# Shaping a minibinder for a PG0870-related protein

The target, a PG0870-related protein from Bacteroidales, poses a problem of mixed chemistry. Its site sets leucines and aromatic rings, many on helices, beside a loop rich in lysine and arginine. A binder has to cover the oily surface without stranding the nearby charged and polar groups away from water or a partner.

Target sequence, possibly one domain of the protein: MEYFRFTLERYRGINTRHTCPSCGRNRCFARYIDQEGEITFPDEVGRCDHEESCGYHLTPKAYFEQEPSALEQLSEISERRSYTPPPPRETSYISREIMEQSLRLYESNHLFQFLSEKLGKESTLSLMKLYRVGSSKHWLGATVFWQIDNDGRIRTGKIMLYNPKTGKRIKDPFNHISWAHSLLYSRPLKFVLISDIQQISLRISLLNLQVFVSSS

Starting minibinder, 94 residues: DPGEDDIEIIYDENGRVRLVRLRMRLSPDSELIVPTIPFDPDGYVDEDAAVRILRRYEPGSTESERELMIQHMAIALAAAGAENLEEVVRRLLQ

Predicted starting complex, target first:
């Protein structure tokens, strides 16, 4: 499946269409959104539905050409996310059905391809299923590592993209790390960074975050 | 749950991986092993250290059990995002 990071907001009713900055007509302007949720474009970055009479279209590409500092800022934000847990939110969980549906399409999974060359296909498949390592359509060939707590509940999933030949993470043009809870609007996670030097946490299963749950 | 195959990733205060801990059994009747591989701050694994750590479990194990442990560890290192994943896996398979 082809992935586009920046897309026009899909029509979901009158509130998803805005006033065109060029022609001034209401309810005809689709704005670009970041599928990663990392940036918000200025309101003028979008396309007017009135192709013949207006024709206004400012793409993310054109915007970044005009504002190179915005592209640099995006790279910095993406790099910070590879080190920092998601912001604290109230506790929620991802359904087991979503995780189980990801346990497919291994022949197209870049990590599967790399590890199969090193470990053998049958072994790699068995182990990726054992540890619930899945595939994500977020990027072509992407892998998801689910974070499962001690009670077997799924807190989130770390989505990463690997080079199938070298096994290195693909960090260009941006660090390809995303979090499943950010993509599933109805399931925010709560994370609390440990402010003390005692960074101790226990995790069970495939991917564990160090999680200290704040009582406040 | 003790006794279940598991991968634990322990992070430092800056959100960088400090170590990865693999819990597994080499066979259904064996004791649980917990090979633990430290990461440097840049996400690299010391290849010689990884080899030494896993070799602690070779006495009394079969070739198939050794291979299984290495295969599980490769998944764990990948999940932890080891920057030198290919190099470490290659060293472990030698």
């Amino acid at each position: 499946m082809e992935y586009f990071r920046f897309t026009l907001e899909r029509y979901r009713g009158i509130n998803t269409r805005h006033t065109c900055p060029s022609c001034g007509r209401n309810r005809c302007f689709a704005r670009y959104i970041d599928q990663e949720g990392e940036i918000t474009f200025p309101d003028e970055v979008g396309r007017c539905d009135h192709e013949e009479s207006c024709g206004y279209h400012l793409t993310p590409k054109a915007y970044f050409e005009q504002e190179p500092s915005a592209l640099e800022q995006l790279s910095e934000i993406s790099e910070r996310r590879s080190y920092t847990p998601p912001p604290p939110r109230e506790t929620s969980y991802i359904s087991r059905e979503i995780m189980e549906q990801s346990l497919r399409l291994y022949e197209s999974n870049h990590l599967f391809q790399f590890l199969s060359e090193k470990l053998g296909k049958e072994s790699t498949l068995s182990l990726m299923k054992l540890y619930r390592v899945g595939s994500s359509k977020h990027w072509l060939g992407a892998t998801v590592f689910w974070q499962i707590d001690n009670d077997g509940r799924i807190r989130t999933g770390k989505i990463m993209l690997y080079n199938p030949k070298t096994g290195k993470r693909i960090k260009d043009p941006f660090n390809h790390i995303s979090w499943a809870h950010s993509l599933l609007y109805s399931r925010p996670l709560k994370f609390v960074l440990i402010s003390d030097i005692q960074q101790i946490s226990l995790r069970i299963s495939l991917l564990n975050l160090q999680v200290f749950v704040s009582s406040s | 749950d003790p006794g279940e195959d598991d991968i634990e990733i322990i992070y430092d205060e800056n959100g960088r991986v400090r170590l990865v801990r693999l819990r597994m059994r080499l066979s259904p009747d064996s004791e649980l092993i917990v090979p633990t591989i430290p990461f440097d701050p840049d996400g690299y694994v010391d290849e010689d250290a990884a080899v030494r750590i896993l070799r602690r479990y070779e006495p009394g194990s079969t070739e198939s059990e050794r291979e299984l442990m290495i295969q599980h560890m490769a998944i764990a290192l990948a999940a932890a995002g080891a920057e030198n994943l290919e190099e470490v896996v290659r060293r472990l398979l030698q």

Every structure and outcome here is computed, and none comes from measurement.

At the start, the binder's second helix lays Q71, H72 and I75 against target L127. Binder H72 and I75 also meet target Y131, as do binder D5 and I7. On the third helix, L85 and E86 cover target F114, while binder E83 and E86 form salt bridges with target K171 and K118, respectively. Mutations always refer to the binder, and each variant is compared with the reference, the best design so far.

## 1. I7Y and E8Q

When I7Y and E8Q are introduced into the starting design, predicted binding declines sharply. In the binder's first strand, I7 rests on target Y131 and E8 grazes target L202 and R203. The variant has no reliable pose, so its contacts are unknown. Tyrosine may be too bulky at position 7, but the lost charge at position 8 could also matter.

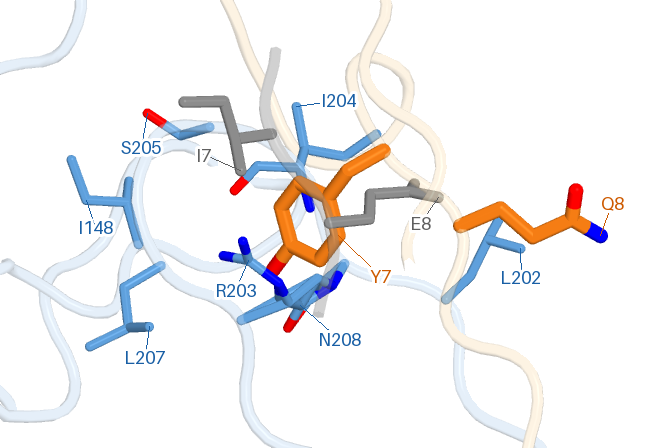
I7Y and E8Q are overlaid on the earlier pose near target L202, R203 and I204, with old side chains gray, new ones orange and target residues blue. Here and below, any dashes link polar atoms that lie close in one sampled model; the description keeps to bonds found in a majority of the models.

## 2. V89L and L93M

The V89L and L93M variant's engagement with the target is predicted to intensify. Both original residues, on the third helix, only skim target K118 and L119. In a shifted pose, L89 packs against target F114, M93 reaches target L119, and binder I75 gains target V133. Longer nonpolar side chains plausibly close a gap. Both mutations are carried forward.

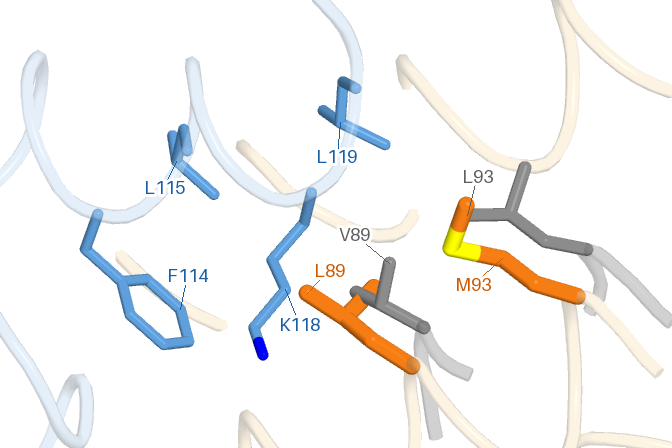
V89L and L93M are shown with target F114, L115, K118 and L119.

## 3. D5H and I9V

What D5H and I9V do to predicted binding is weaken it. Binder loop residue D5 lies against target L130 and Y131, whereas H5 finds no lasting partner. Strand position 9 has none before or after. The binder moves, gaining backbone hydrogen bonds to target Y162 and R169 but losing the bond from its Q71 to target S123. Neither mutation can be blamed alone.

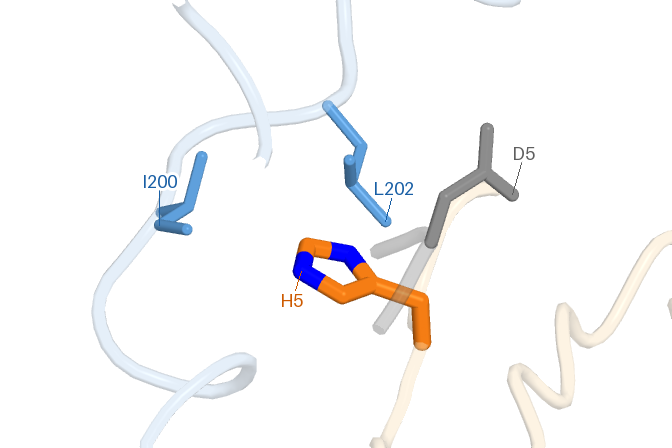
D5H is shown near target I200 and L202, with the old binder overlaid on the new pose.

## 4. D5H and T36E

Bottom line on D5H with T36E: improved predicted binding. This time H5 keeps the aspartate's contacts with target L130 and Y131, a surface that could suit its ring. Position 36, in the third strand, makes no stable contact as either residue. The pose shifts, but the contacts do not explain the gain. Both mutations join the reference.

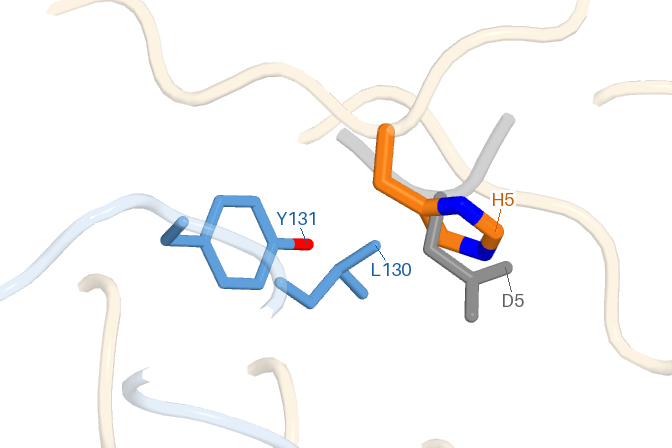
D5H is shown with target L130 and Y131.

## 5. Y11F and H72F

If Y11F and H72F are tested together, they are expected to come out far behind the reference. F72 still lies against target L127 and Y131 but cannot make histidine's hydrogen bond to that tyrosine. Strand position 11 loses its faint contacts, and binder H5 leaves target L130 and Y131. The missing bond is a plausible cause, although both mutations remove a polar group.

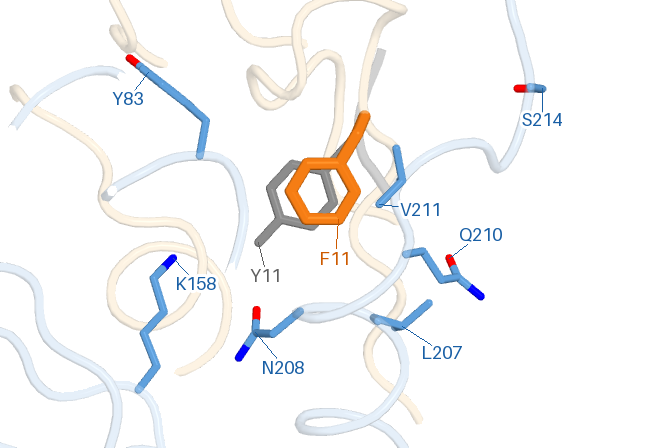
Y11F is shown with target residues including Y83, K158 and S214.

## 6. E13L and L89K

When E13L and L89K enter the reference, modelled binding falls steeply. Binder loop residue E13 merely brushes target S215, while L89 sits against target F114 and K118. No trustworthy pose emerges for the variant. A lysine at position 89 would put positive charge beside an aromatic ring and another lysine, so repulsion and the cost of shedding water may contribute.

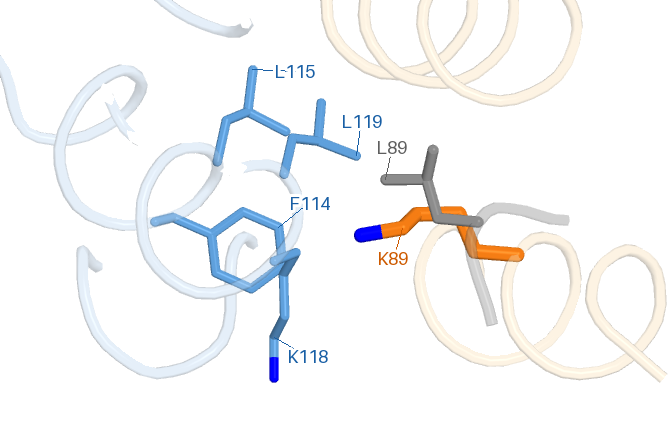
L89K is shown with target F114, L115, K118 and L119.

## 7. E8N and D12E

The E8N and D12E variant's computed engagement with the target fades markedly. Strand residue N8 now grazes target Y131, and loop position 12 trades light contact with target S214 and S215 for packing against target Y83 and P85. Meanwhile, binder H5 loses its packing and Q71 its hydrogen bond. The new contacts seem a poor exchange for the old.

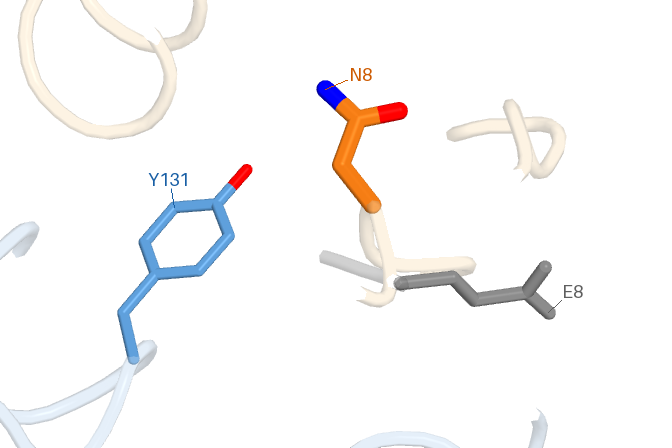
E8N is shown beside target Y131, with the old binder overlaid on the new pose.

## 8. R23S, Q71M and L89V

What R23S, Q71M and L89V do to predicted binding is weaken it greatly. M71 still touches target L119 and L127 but lacks the amide that bonds to target S123. The shorter V89 no longer reaches target F114, and second-strand position 23 stays at the fringe of target Y131. Lost packing and lost hydrogen bonding may both count.

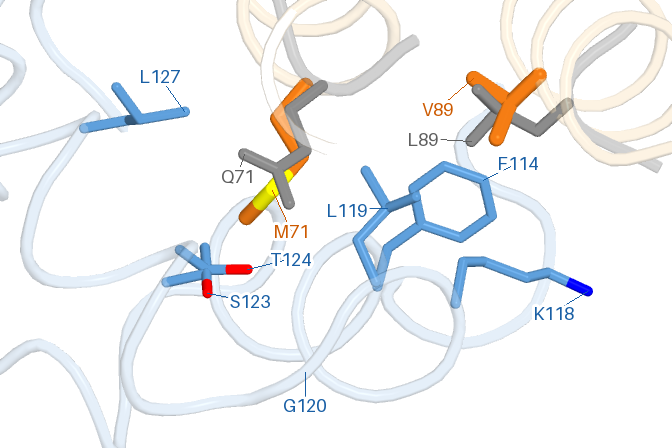
Q71M and L89V are shown with target residues including F114, K118, L119, S123 and L127.

## 9. R16V and I75V

Bottom line on R16V with I75V: predicted binding essentially unaffected. Loop position 16 only skims target Y83 either way. On the second helix, V75 keeps target Y131 and exchanges target V133 for L127. A smaller branched side chain appears tolerable as the pose adjusts, but the reference stays unchanged.

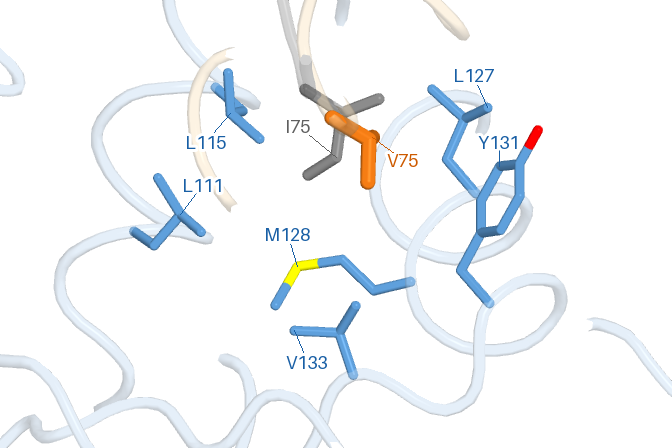
I75V is shown with target residues including L127, Y131 and V133.

## 10. D12Y and A74L

If D12Y and A74L are tested, the prediction puts them far behind the reference. Y12 loses the loop's faint contact with target S214 and S215. Despite its size, L74 on the second helix only grazes target L115 and L119, as alanine does. The binder shifts and gives up its H5 packing and Q71 hydrogen bond, suggesting that the added bulk displaces it without filling a pocket.

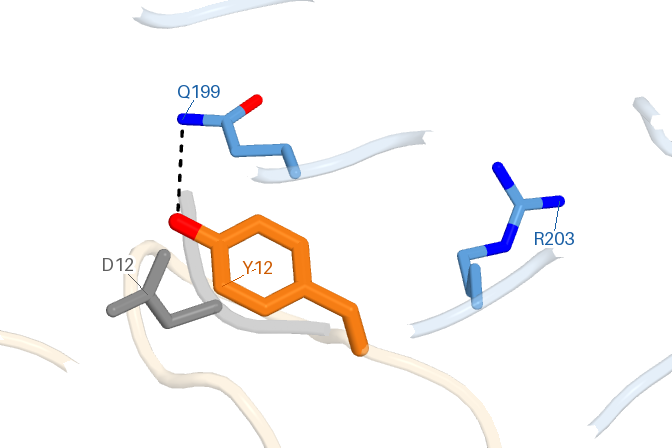
D12Y is shown near target Q199 and R203, with the old binder overlaid on the new pose.

## 11. R16W and H72Y

When R16W and H72Y are introduced, predicted binding drops severely. W16 settles against target Y83, but Y72 loses histidine's packing with target L127 and Y131, along with the hydrogen bond. Both larger rings tried at position 72 thus accompany large losses. Histidine's compact, polar ring probably fits best, though neither replacement is made alone.

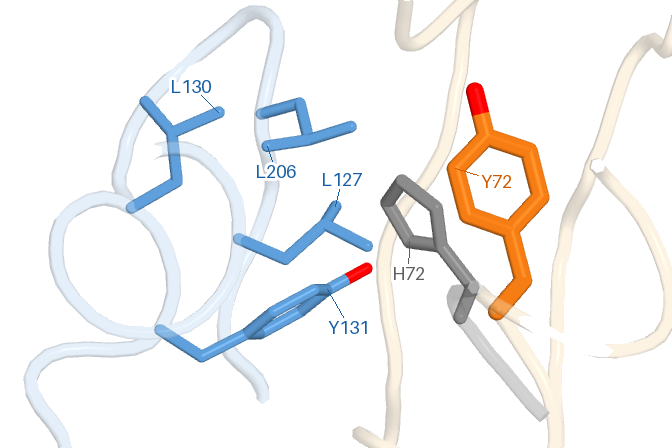
H72Y is shown with target L127, L130, Y131 and L206.

## 12. I9V and E86D

The I9V and E86D variant's engagement with the target is expected to remain about steady. Position 9 still has no regular partner. The shorter D86 gives up target T166 but retains target F114 and the salt bridge to target K118, while binder E87 pairs with target K168. Either acid seems adequate here. Neither mutation is adopted from this variant.

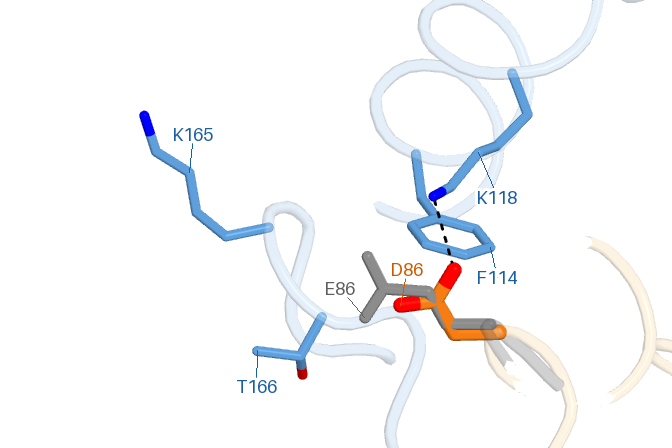
E86D is shown with target F114, K118, K165 and T166.

## 13. I9L and M93V

What I9L and M93V do to modelled binding is weaken it. Position 9 remains without a firm contact. V93 loses methionine's hold on target L119, and binder Q71 slips off the same leucine. Valine is shorter and less suited to a helix, which makes it the likelier cause, though the pair is not separated.

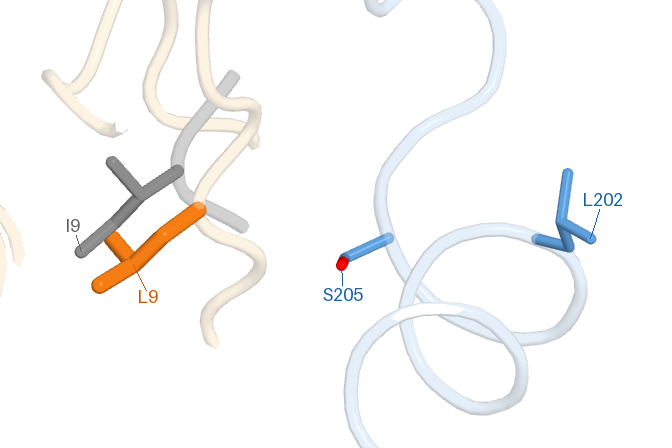
I9L is shown with target L202 and S205.

## 14. Y11A and A78T

Bottom line on Y11A with A78T: poorer predicted binding. Position 11 stays peripheral. On the second helix, A78 touches target L111 and bonds through its backbone to target Y162. T78 keeps the leucine and adds target F114 and G167, but that bond passes to binder A79, and binder E83 loses its salt bridges to target R169 and K171. The branched side chain may push the neighbouring loop out of register.

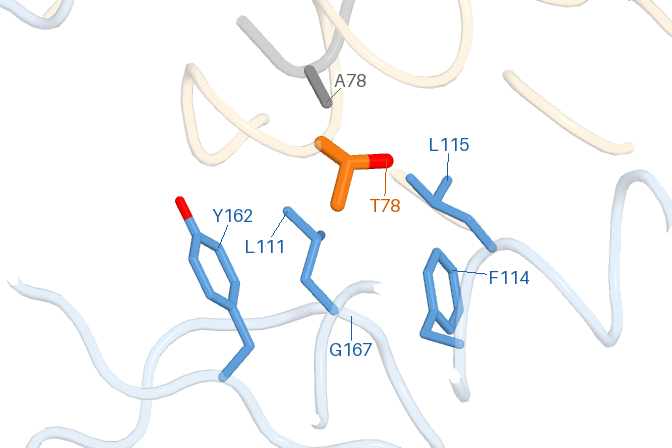
A78T is shown with target L111, F114, L115, Y162 and G167.

## 15. I9V, L77F and E86D

If I9V, L77F and E86D are tested together, they are predicted to come out ahead of the reference. V9 brushes target F212 and V213, and D86 keeps its salt bridge. On the second helix, F77 lightly touches target Y162, where leucine has no stable contact.

Since I9V with E86D is about neutral in variant 12, L77F makes the difference in this background. Its effect may be indirect: the pose shifts, bringing binder I75 onto target L127 and binder A78 onto target F145, although binder L89 and M93 lose target F114 and L119. All three mutations are carried forward.

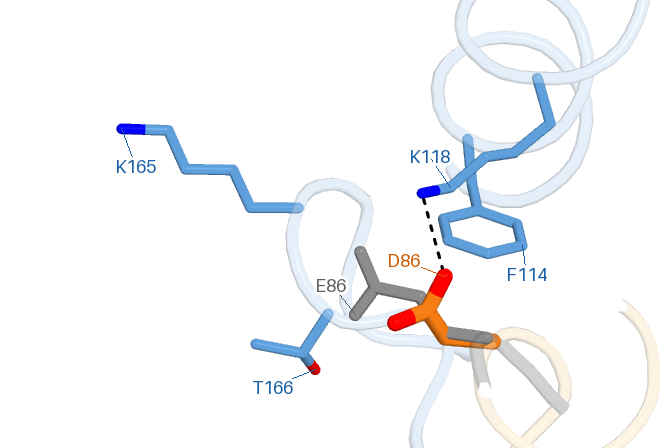
E86D is shown beside target F114, K118, K165 and T166.

## 16. I7T and D42G

When I7T and D42G enter the new reference, computed binding declines sharply. Position 7 leaves target Y131 for target R203, and loop position 42, previously without a steady contact, grazes target Y83. Threonine offers less nonpolar surface than isoleucine, and glycine may loosen the loop. Together with variant 1, this suggests that position 7 is sensitive to both size and polarity.

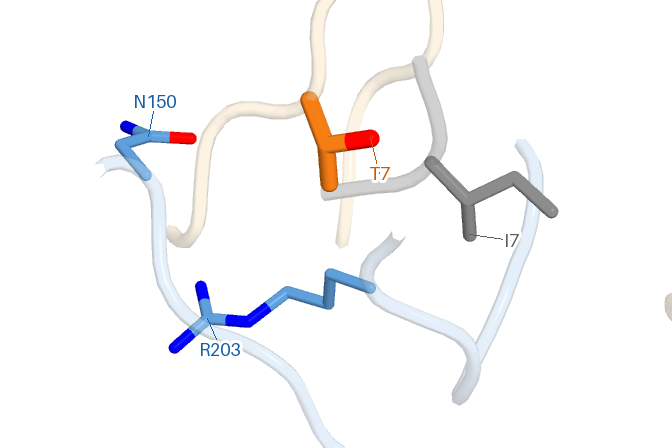
I7T is shown near target N150 and R203, with the old binder overlaid on the new pose.

## 17. D6Y and Q71Y

The D6Y and Q71Y variant's engagement with the target is predicted to fade. Strand residue Y6 replaces glancing contacts with packing against target R203 and S205. Y71 keeps target L119 and L127 and adds target S123. Binder E8 gains a salt bridge to target R203, while binder H5 loses target L130. With mostly gains on view, the contacts do not readily explain the decline.

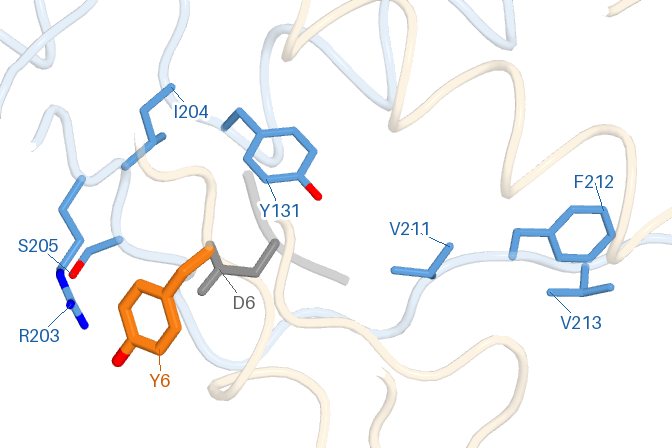
D6Y is shown with target residues including Y131, R203 and S205.

## What this target wants from a binder

The best design overall is variant 15, which carries D5H, I9V, T36E, L77F, E86D, V89L and L93M and is predicted to bind far better than the start.

Final sequence: DPGEHDIEVIYDENGRVRLVRLRMRLSPDSELIVPEIPFDPDGYVDEDAAVRILRRYEPGSTESERELMIQHMAIAFAAAGAENLDEVLRRLMQ

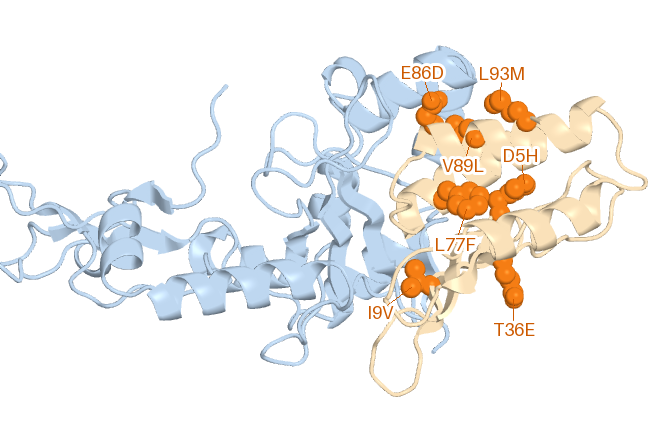
The final complex is shown with the target pale blue, the binder pale orange and side chains that differ from the start as orange spheres.

The predictions favor a close fit around target L127, L130 and Y131. The binder supplies it with isoleucine at 7, a hydrogen-bonding histidine at 72, a branched nonpolar residue at 75, and histidine or aspartate held against the target at 5. Along the second helix, they favor glutamine at 71, phenylalanine at 77, and small alanines at 78 and 79 against target F145, although position 79 is never varied.

Toward the basic side of the site, the favored design places an acid at 83 for target R169 and K171, and either acid at 86 for target K118. Binder L85, also never varied, covers target F114 and Y162 and bonds to the backbone of target G167. Leucine at 89 and methionine at 93 are favored, even though their packing varies with the pose.

The predictions argue against larger rings at 72, tyrosine or threonine at 7, extra bulk at 74 or 78, lysine at 89, and valine at 89 or 93. These are inferences from combined mutations. More broadly, they favor preserving the cluster around target Y131, since variants that disturb it fare worse even when they gain contacts at target Y83 or R203.